Mutations in an antibody Fv designed against a tick BED-type domain-containing protein

Target sequence: MSKLRGYKESYLKFGFVNIGGKPQCVLCGEVLALSSMVPTKLTRHLRTKHPSYQDKDIEFFETKKRQLESQKLDNPNKVRSKLS

Starting Fv sequence: VH: DVQLQESGPSLVKPSQTLSLTCSVTGDSVSNGLWSWIRKFPGNRLEYMGYVFSRYVIFYNPSLKSRISITRDTSKNQYYLDLNSVTTEDTATYYCANEGLDYWGQGTLVTVSA VL: DIVLTQSPATLSVTPGNSVSLSCRASQSLDDNFHWYQQKSHESPRLLIKFISELESGIPSRFSGSGSGTDFTLSINSVETEDFGMYFCQQDRSEPWTFGGGTKLEIK

The two are predicted to dock like this:
Amino acid sequence: MSKLRGYKESYLKFGFVNIGGKPQCVLCGEVLALSSMVPTKLTRHLRTKHPSYQDKDIEFFETKKRQLESQKLDNPNKVRSKLS
Amino acid sequence: DVQLQESGPSLVKPSQTLSLTCSVTGDSVSNGLWSWIRKFPGNRLEYMGYVFSRYVIFYNPSLKSRISITRDTSKNQYYLDLNSVTTEDTATYYCANEGLDYWGQGTLVTVSA
Amino acid sequence: DIVLTQSPATLSVTPGNSVSLSCRASQSLDDNFHWYQQKSHESPRLLIKFISELESGIPSRFSGSGSGTDFTLSINSVETEDFGMYFCQQDRSEPWTFGGGTKLEIK
Repeated sequence: MSKLRGYKESYLKFGFVNIGGKPQCVLCGEVLALSSMVPTKLTRHLRTKHPSYQDKDIEFFETKKRQLESQKLDNPNKVRSKLS
Repeated sequence: DVQLQESGPSLVKPSQTLSLTCSVTGDSVSNGLWSWIRKFPGNRLEYMGYVFSRYVIFYNPSLKSRISITRDTSKNQYYLDLNSVTTEDTATYYCANEGLDYWGQGTLVTVSA
Repeated sequence: DIVLTQSPATLSVTPGNSVSLSCRASQSLDDNFHWYQQKSHESPRLLIKFISELESGIPSRFSGSGSGTDFTLSINSVETEDFGMYFCQQDRSEPWTFGGGTKLEIK
């Protein structure tokens, strides 16, 4: 499996996972463009779409990541539903 | 409109800690990413780091863990501490918002014996 | 770190003429590339974001172009208020870096 240059596993601290080289928000399942795999664009997503979640630690986002992964196994289309 | 203003001493002695405050109005420091940048004599700009949350902070590796960026959301301020300064840390220091589209006026800090 | 190399270091121009400023990156930036202006005793001012998107309030005589590693700021019909320093900046890879600047001065 090839990895994109600048693979940013540490971006889970902003609430994102890497899916096919693109950032996916663990809170809402939205997949952003490859060019958005940078802190300023990821933090903008949190600020505008999820303002109440900006001061969460990484364990919170780990839990959301596991919830998102469970939804993909059951029904991949569910990852686009709203999460609270 | 977002406004940022740096404050702190203009003269610091070598080996001391440089400490600056950025006061923000028009937005909350709990929202988004808040930066420190400095400009050396000779017009070289250096991005120093940012604070996003209690858990998410970035520091330029060039500062060799001498840097600390913190915030106080109740005062709507964020701070720069740079330890063990030398004359090479003489620069104009700026605070800036997430997109670097709003900057403070800058404060010149001279490190001199 | 990604190195941004600006050229020329100084560009002398008569008001009314057009100029282009160059910035070259040590590796590809996608669209994570921006231009700033800094006049004497002022803070940097964002001119163009994401290669070619003009920031609100910036005159249309400014434009940006480029891709990959080669980027250009163009000023059509330079005005006296345009003299000062110009910096390119990347936010593709941490640490974020600035170019060394181009001084635009009156000929």

The site on this protein from Ixodidae was largely helical and included Lys13, Phe14, Pro39, Thr40, Thr43, Arg47 and Gln54, followed by a loop from Asp55 to Asp57. Binder residues are marked HC (heavy chain) or LC (light chain) and numbered sequentially along each chain; unmarked residues are the target's. All structures and binding effects here were computed, not measured.

The first step combined HC valine 56 to isoleucine, HC phenylalanine 58 to aspartate and LC aspartate 30 to tyrosine. Relative to the starting design, predicted affinity was raised. In CDR-H2, the larger HC Ile56 still packed against Lys13 and Phe14, and HC Asp58 brought a negative charge near Lys13, where phenylalanine had made no steady contact. LC Tyr30 exchanged a marginal contact with Ser35 for a hydrogen bond to Arg5. The pose also shifted, so no single mutation could be credited. This variant became the current lead.

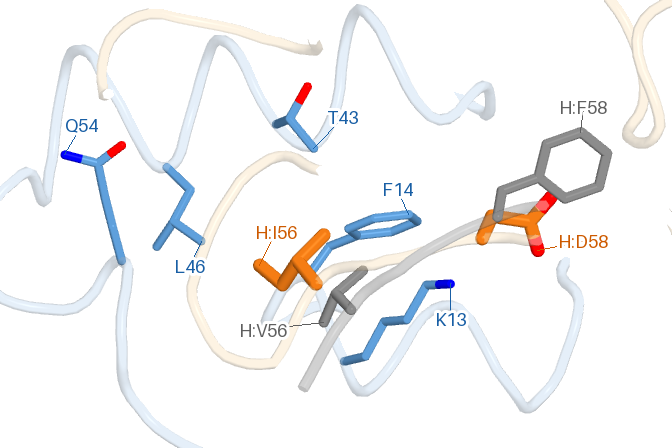
HC valine 56 to isoleucine and HC phenylalanine 58 to aspartate near Lys13 and Phe14, with old side chains gray, new ones orange and target residues blue. These views use one predicted model apiece and draw its polar contacts as dashes; a bond that most other predictions lack is treated as absent in the text.

Changing HC serine 53 to arginine, HC glutamate 98 to threonine and LC glutamate 94 to aspartate was predicted to destabilize the complex. HC Arg53 kept serine's hydrogen bond to the Gln54 backbone and also reached those of Lys13 and Lys56. However, HC Thr98 gave up a salt bridge with Arg44 for packing on Thr40, and the shorter LC Asp94 lost Lys8 and Pro39. These losses, in a shifted pose, may have outweighed the gains.

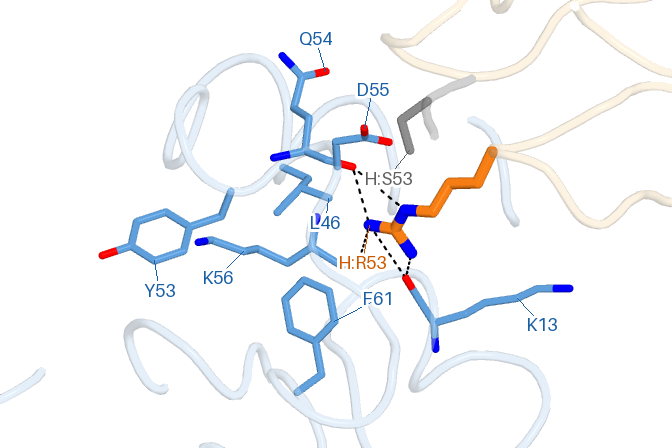
HC serine 53 to arginine, with Lys13, Gln54 and Lys56.

Bearing HC tyrosine 55 to glutamate, the binder was expected to bind far less strongly than the current lead. The CDR-H2 ring had rested on Asp55, Lys56 and Asp57, and the variant could not be placed reliably. Glutamate removed that broad surface and was probably repelled by the aspartates.

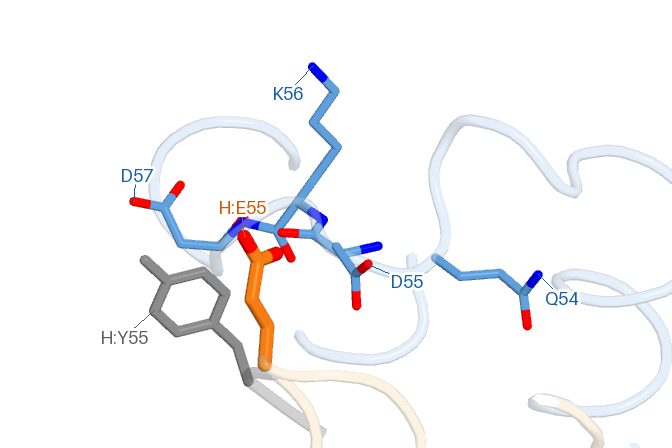
HC tyrosine 55 to glutamate, overlaid on the earlier pose beside Asp55, Lys56 and Asp57.

When HC leucine 100 to methionine was compared with the current lead, the predicted advantage went to the variant. Neither side chain at this CDR-H3 position touched the target steadily, so contacts did not explain the gain. The flexible methionine may have fitted better within the Fv. It was carried forward.

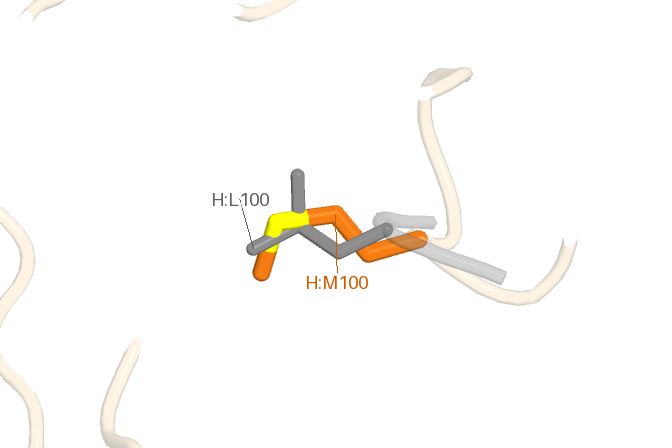
HC leucine 100 to methionine, with no target residue near enough to draw.

The next step joined HC isoleucine 56 to asparagine, LC tyrosine 30 to threonine and LC arginine 92 to lysine. Predicted affinity was greatly lowered, and no dependable pose emerged. HC Ile56 had packed against Lys13 and Phe14, LC Tyr30 against Arg5 and Leu34, and LC Arg92 against Val38. A polar amide seemed ill suited to Phe14, but any of these mutations could have contributed.

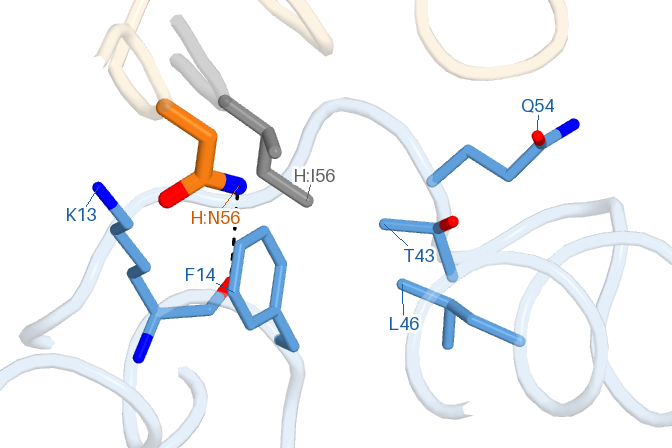
HC isoleucine 56 to asparagine, with Lys13, Phe14 and Leu46.

Mutating HC tyrosine 50 to methionine severely destabilized the modelled complex, leaving its arrangement uncertain. The tyrosine had only grazed Lys13, Phe14 and Pro39, too little to explain such a loss. Its rigid ring may have supported CDR-H2 or neighboring side chains.

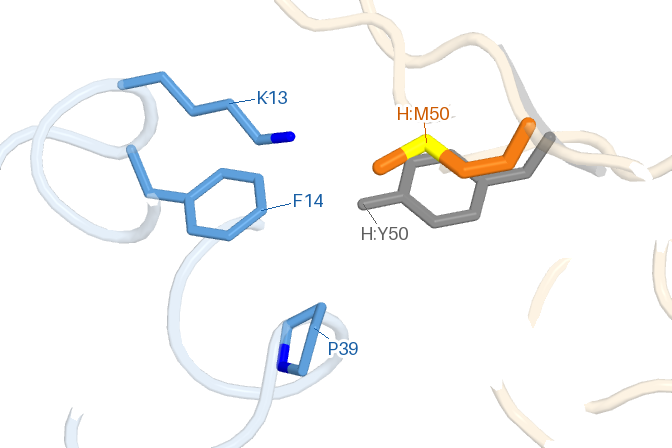
HC tyrosine 50 to methionine, with Lys13, Phe14 and Pro39.

With HC tyrosine 55 to lysine, the binder was predicted to bind less strongly. Lysine still lay along Asp55, Lys56 and Asp57, and HC Asp58 gained a salt bridge with Lys13. The milder penalty than with glutamate suggested that this acidic loop tolerated a positive charge better than a negative one, while preferring the flat ring to both.

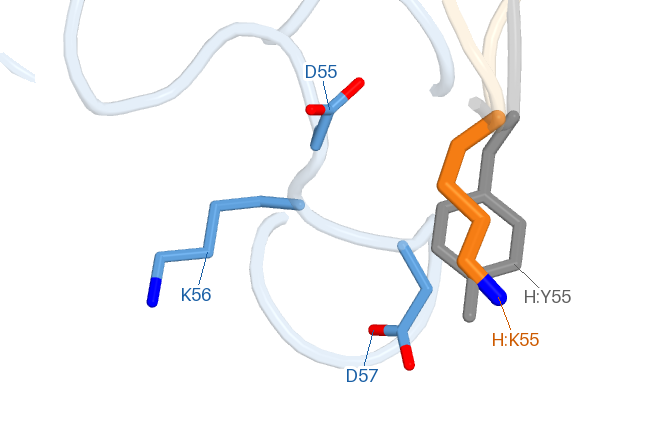
HC tyrosine 55 to lysine, with Asp55, Lys56 and Asp57.

A variant with HC isoleucine 56 to leucine, HC aspartate 58 to tryptophan and LC aspartate 91 to asparagine was set against the current lead, which held a large predicted advantage. No reliable pose was found. The mutations reshaped the side chain against Phe14, put a bulky ring near Lys13, and neutralized a residue skirting Val38, Pro39 and Thr40. Their effects could not be separated.

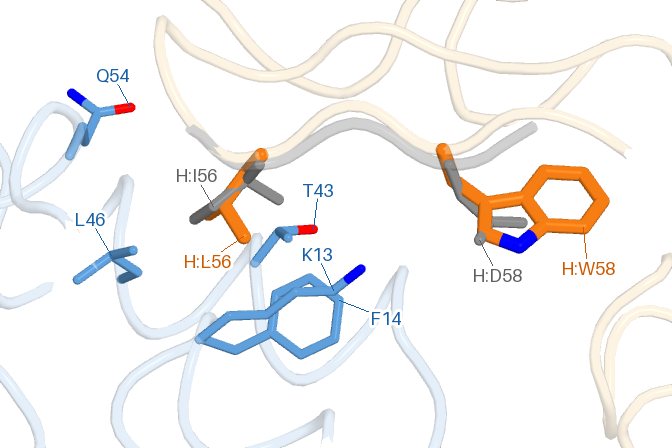
HC isoleucine 56 to leucine and HC aspartate 58 to tryptophan, with Lys13 and Phe14.

Another step changed HC phenylalanine 52 to isoleucine. Computed affinity was sharply lowered, and the binding mode became uncertain. The CDR-H2 ring had spanned Thr43, Arg47 and Gln54. Isoleucine is also hydrophobic, so the loss probably reflected a need for the ring's reach and flat face.

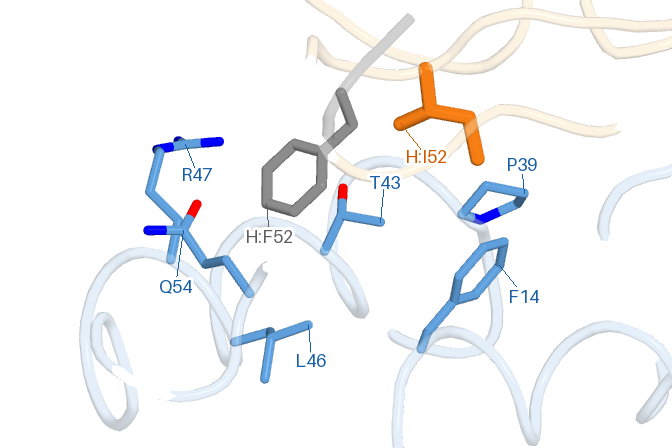
HC phenylalanine 52 to isoleucine, with Thr43, Arg47 and Gln54.

The mutation HC isoleucine 57 to valine was predicted to stabilize the complex. Both residues hydrogen bonded to Lys13 through their own backbone, and LC Glu94 gained packing against Tyr11. The smaller side chain perhaps let CDR-H2 settle differently, an indirect effect that the contacts could not confirm. This variant became the current lead.

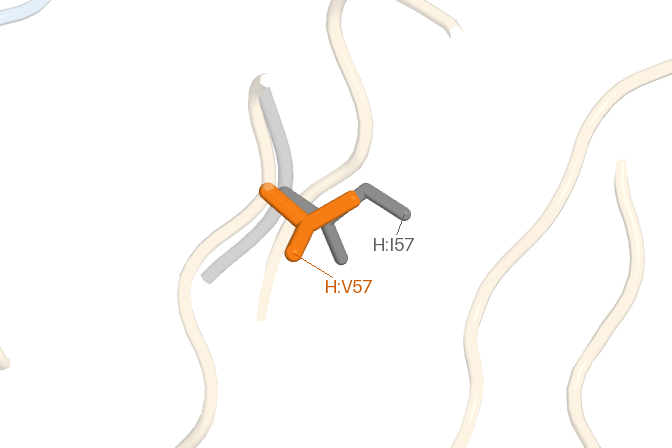
HC isoleucine 57 to valine, with no target residue near enough to draw.

Bearing HC asparagine 31 to glutamine, the binder bound less strongly in the prediction. The longer CDR-H1 amide turned a faint contact with Arg47 into packing and a hydrogen bond, but LC Glu94 lost Tyr11. An exposed hydrogen bond competes with water and may not have repaid that loss.

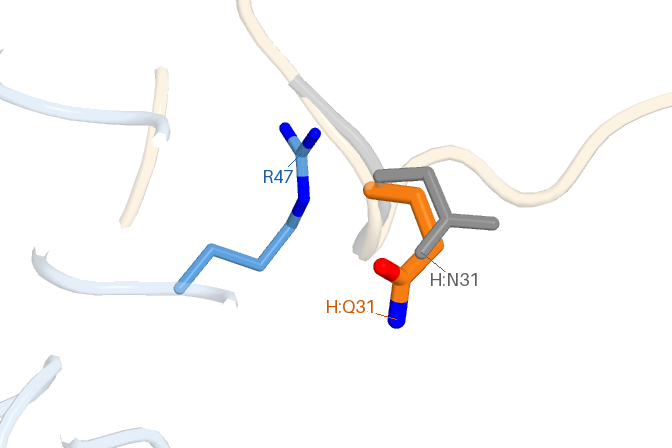
HC asparagine 31 to glutamine, with Arg47.

For HC glutamate 98 to threonine, now alone, the predicted advantage lay heavily with the current lead. The CDR-H3 glutamate had packed against Thr40, whereas threonine only brushed Thr43. HC Asp27 and HC Asn31 gained contacts with Arg47, but HC Leu33 lost Thr40, HC Phe52 lost Arg47 and HC Ser53 lost its bond to Gln54. Glutamate's length, and perhaps its charge near Arg44 and Arg47, appeared to help seat the heavy chain.

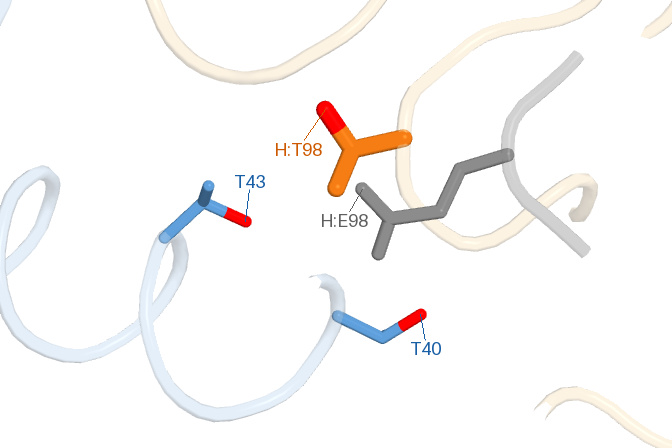
HC glutamate 98 to threonine, with Thr40 and Thr43.

A further step changed HC isoleucine 56 to serine. Predicted affinity fell steeply, with no trustworthy pose. Small and polar, serine presumably could not cover Phe14 and the aliphatic stem of Lys13 as isoleucine had, in keeping with the earlier variant containing asparagine.

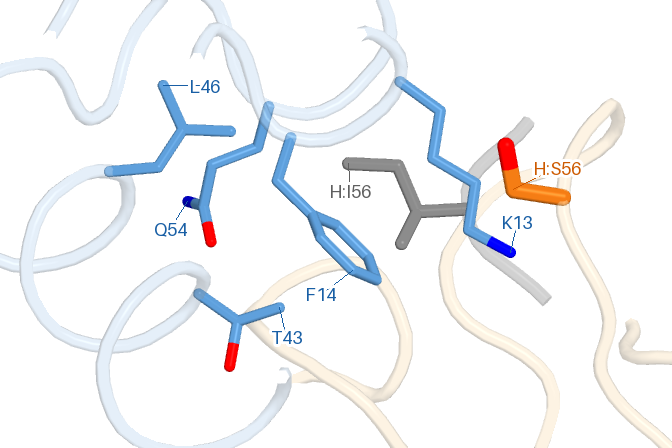
HC isoleucine 56 to serine, with Lys13 and Phe14.

On its own, HC isoleucine 56 to leucine was predicted to destabilize the complex greatly. Leucine retained Lys13 and Phe14 and also reached Thr43, while LC Glu94 lost Tyr11. These contacts hardly accounted for the size of the effect. Valine and isoleucine both branch at the beta carbon and leucine does not, so shape may have mattered as well as hydrophobicity.

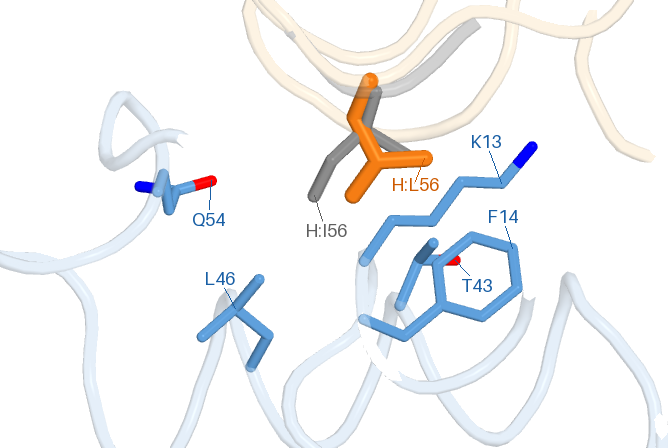
HC isoleucine 56 to leucine, with Lys13, Phe14 and Thr43.

With HC glycine 32 to asparagine, HC aspartate 58 to asparagine and LC glutamate 94 to threonine, the binder was expected to bind much less strongly. It adopted a different pose, in which HC Asn32 hydrogen bonded to Lys13 instead of skimming Arg47, and HC Asn58 lay loosely by Glu9 instead of Lys13. LC Thr94 kept none of glutamate's contacts: a backbone hydrogen bond to Lys8, packing on Tyr11 and Pro39, and a salt bridge with Lys13. Removing the acidic groups near Lys13 was a plausible, unproven cause.

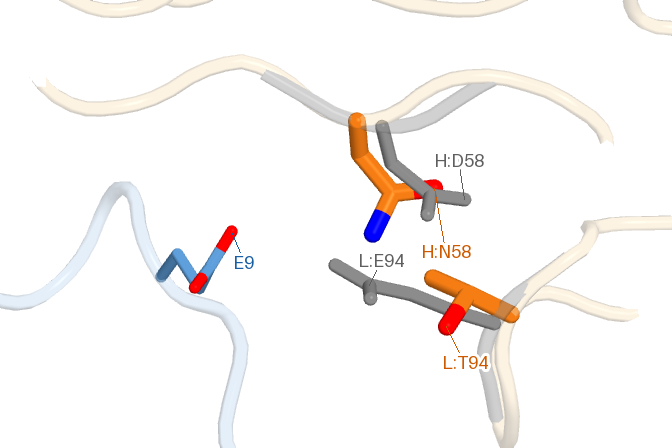
LC glutamate 94 to threonine and HC aspartate 58 to asparagine, with Glu9 and the old binder overlaid on the new pose.

Comparing HC leucine 33 to serine, LC glutamate 94 to glutamine and LC tryptophan 96 to phenylalanine, together, with the current lead gave the lead a wide predicted advantage. The variant lacked a credible pose. HC Leu33 had covered Thr40, and LC Trp96 both Pro39 and Thr40. Shrinking them probably left this patch poorly packed, while glutamine could not form the salt bridge with Lys13.

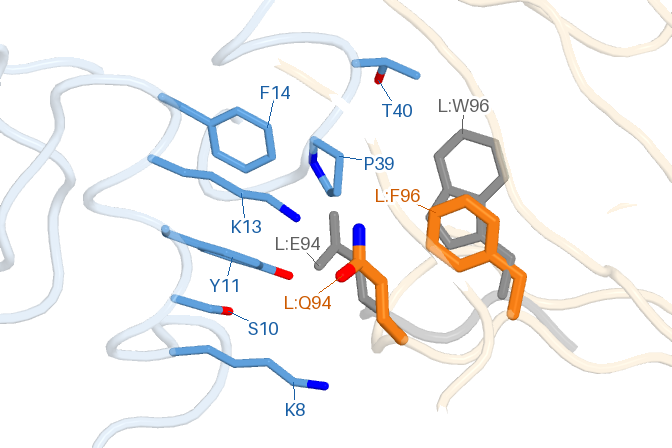
LC glutamate 94 to glutamine and LC tryptophan 96 to phenylalanine, overlaid on the earlier pose near Lys13, Pro39 and Thr40.

The following step combined HC tyrosine 55 to methionine, HC aspartate 58 to valine and LC tyrosine 30 to threonine. Computed affinity was much lower, and the pose was unresolved. HC Tyr55 had packed on Asp55 and Asp57, whereas HC Asp58 only grazed Lys13 and LC Tyr30 no longer made steady contact. Losing the HC ring was a likely contributor, given the earlier single mutations there.

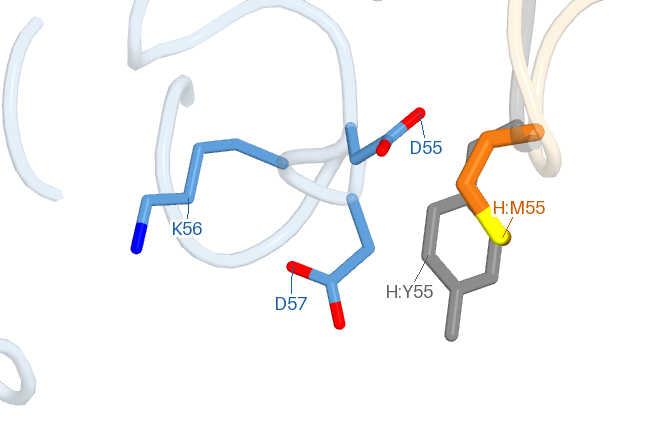
HC tyrosine 55 to methionine, with Asp55, Lys56 and Asp57.

Together, HC leucine 33 to isoleucine, HC serine 53 to arginine and HC isoleucine 56 to leucine were predicted to destabilize the complex severely. No pose could be assigned with confidence. The original residues had engaged Thr40, the Gln54 backbone, and Lys13 with Phe14, respectively. HC Leu56 had been costly alone and might have sufficed, leaving the other mutations' effects unknown.

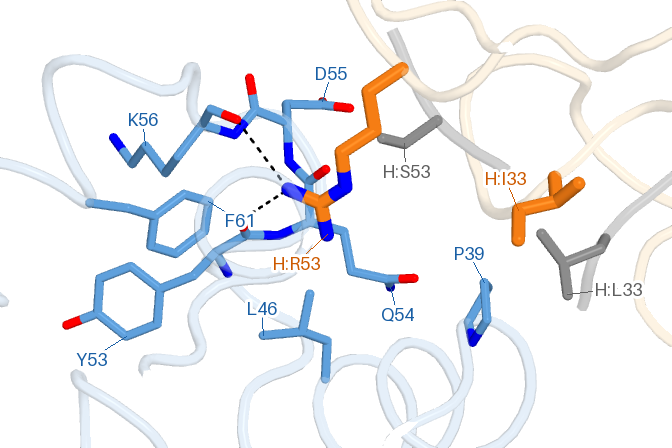
HC serine 53 to arginine and HC leucine 33 to isoleucine, with Pro39, Gln54 and Lys56.

The best design overall carried HC Ile56, HC Val57, HC Asp58, HC Met100 and LC Tyr30. It had a confidently modelled interface and was predicted to bind far better than the starting Fv.

Final Fv sequence: VH: DVQLQESGPSLVKPSQTLSLTCSVTGDSVSNGLWSWIRKFPGNRLEYMGYVFSRYIVDYNPSLKSRISITRDTSKNQYYLDLNSVTTEDTATYYCANEGMDYWGQGTLVTVSA VL: DIVLTQSPATLSVTPGNSVSLSCRASQSLYDNFHWYQQKSHESPRLLIKFISELESGIPSRFSGSGSGTDFTLSINSVETEDFGMYFCQQDRSEPWTFGGGTKLEIK

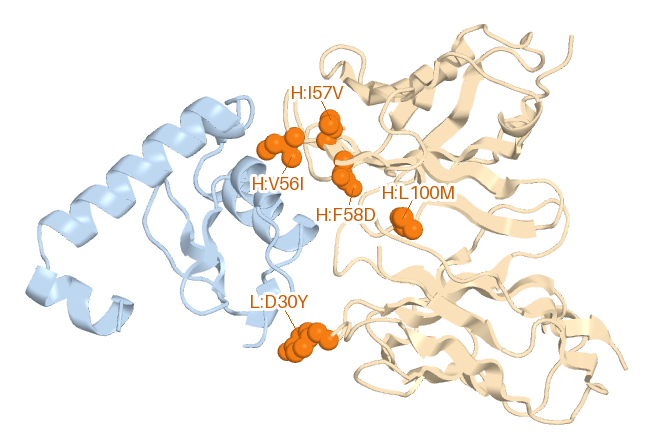
The final complex, with the target pale blue, the binder pale orange and side chains differing from the start as orange spheres.

For this target, the predictions favored an interface centered on CDR-H2: aromatic rings at HC 52 against Thr43, Arg47 and Gln54 and at HC 55 along the acidic loop, and a beta-branched hydrophobic residue at HC 56 against Lys13 and Phe14. Hydrogen bonds involving backbone atoms tied HC Ser53, HC Arg54 and HC Val57 to Gln54, Asp55 and Lys13, respectively. They also favored keeping HC Tyr50 and HC Glu98, and, away from direct side-chain contact, valine at HC 57 and methionine at HC 100. Support for LC Glu94 beside Lys13, LC Arg92 on Val38, and HC Leu33 and LC Trp96 over the Pro39 and Thr40 patch came only from contacts and combined mutations. The predictions disfavored replacing the HC rings with aliphatic or charged side chains, especially an acid at HC 55, placing serine or leucine at HC 56, shortening HC Glu98, and lengthening HC Asn31, even for an added hydrogen bond.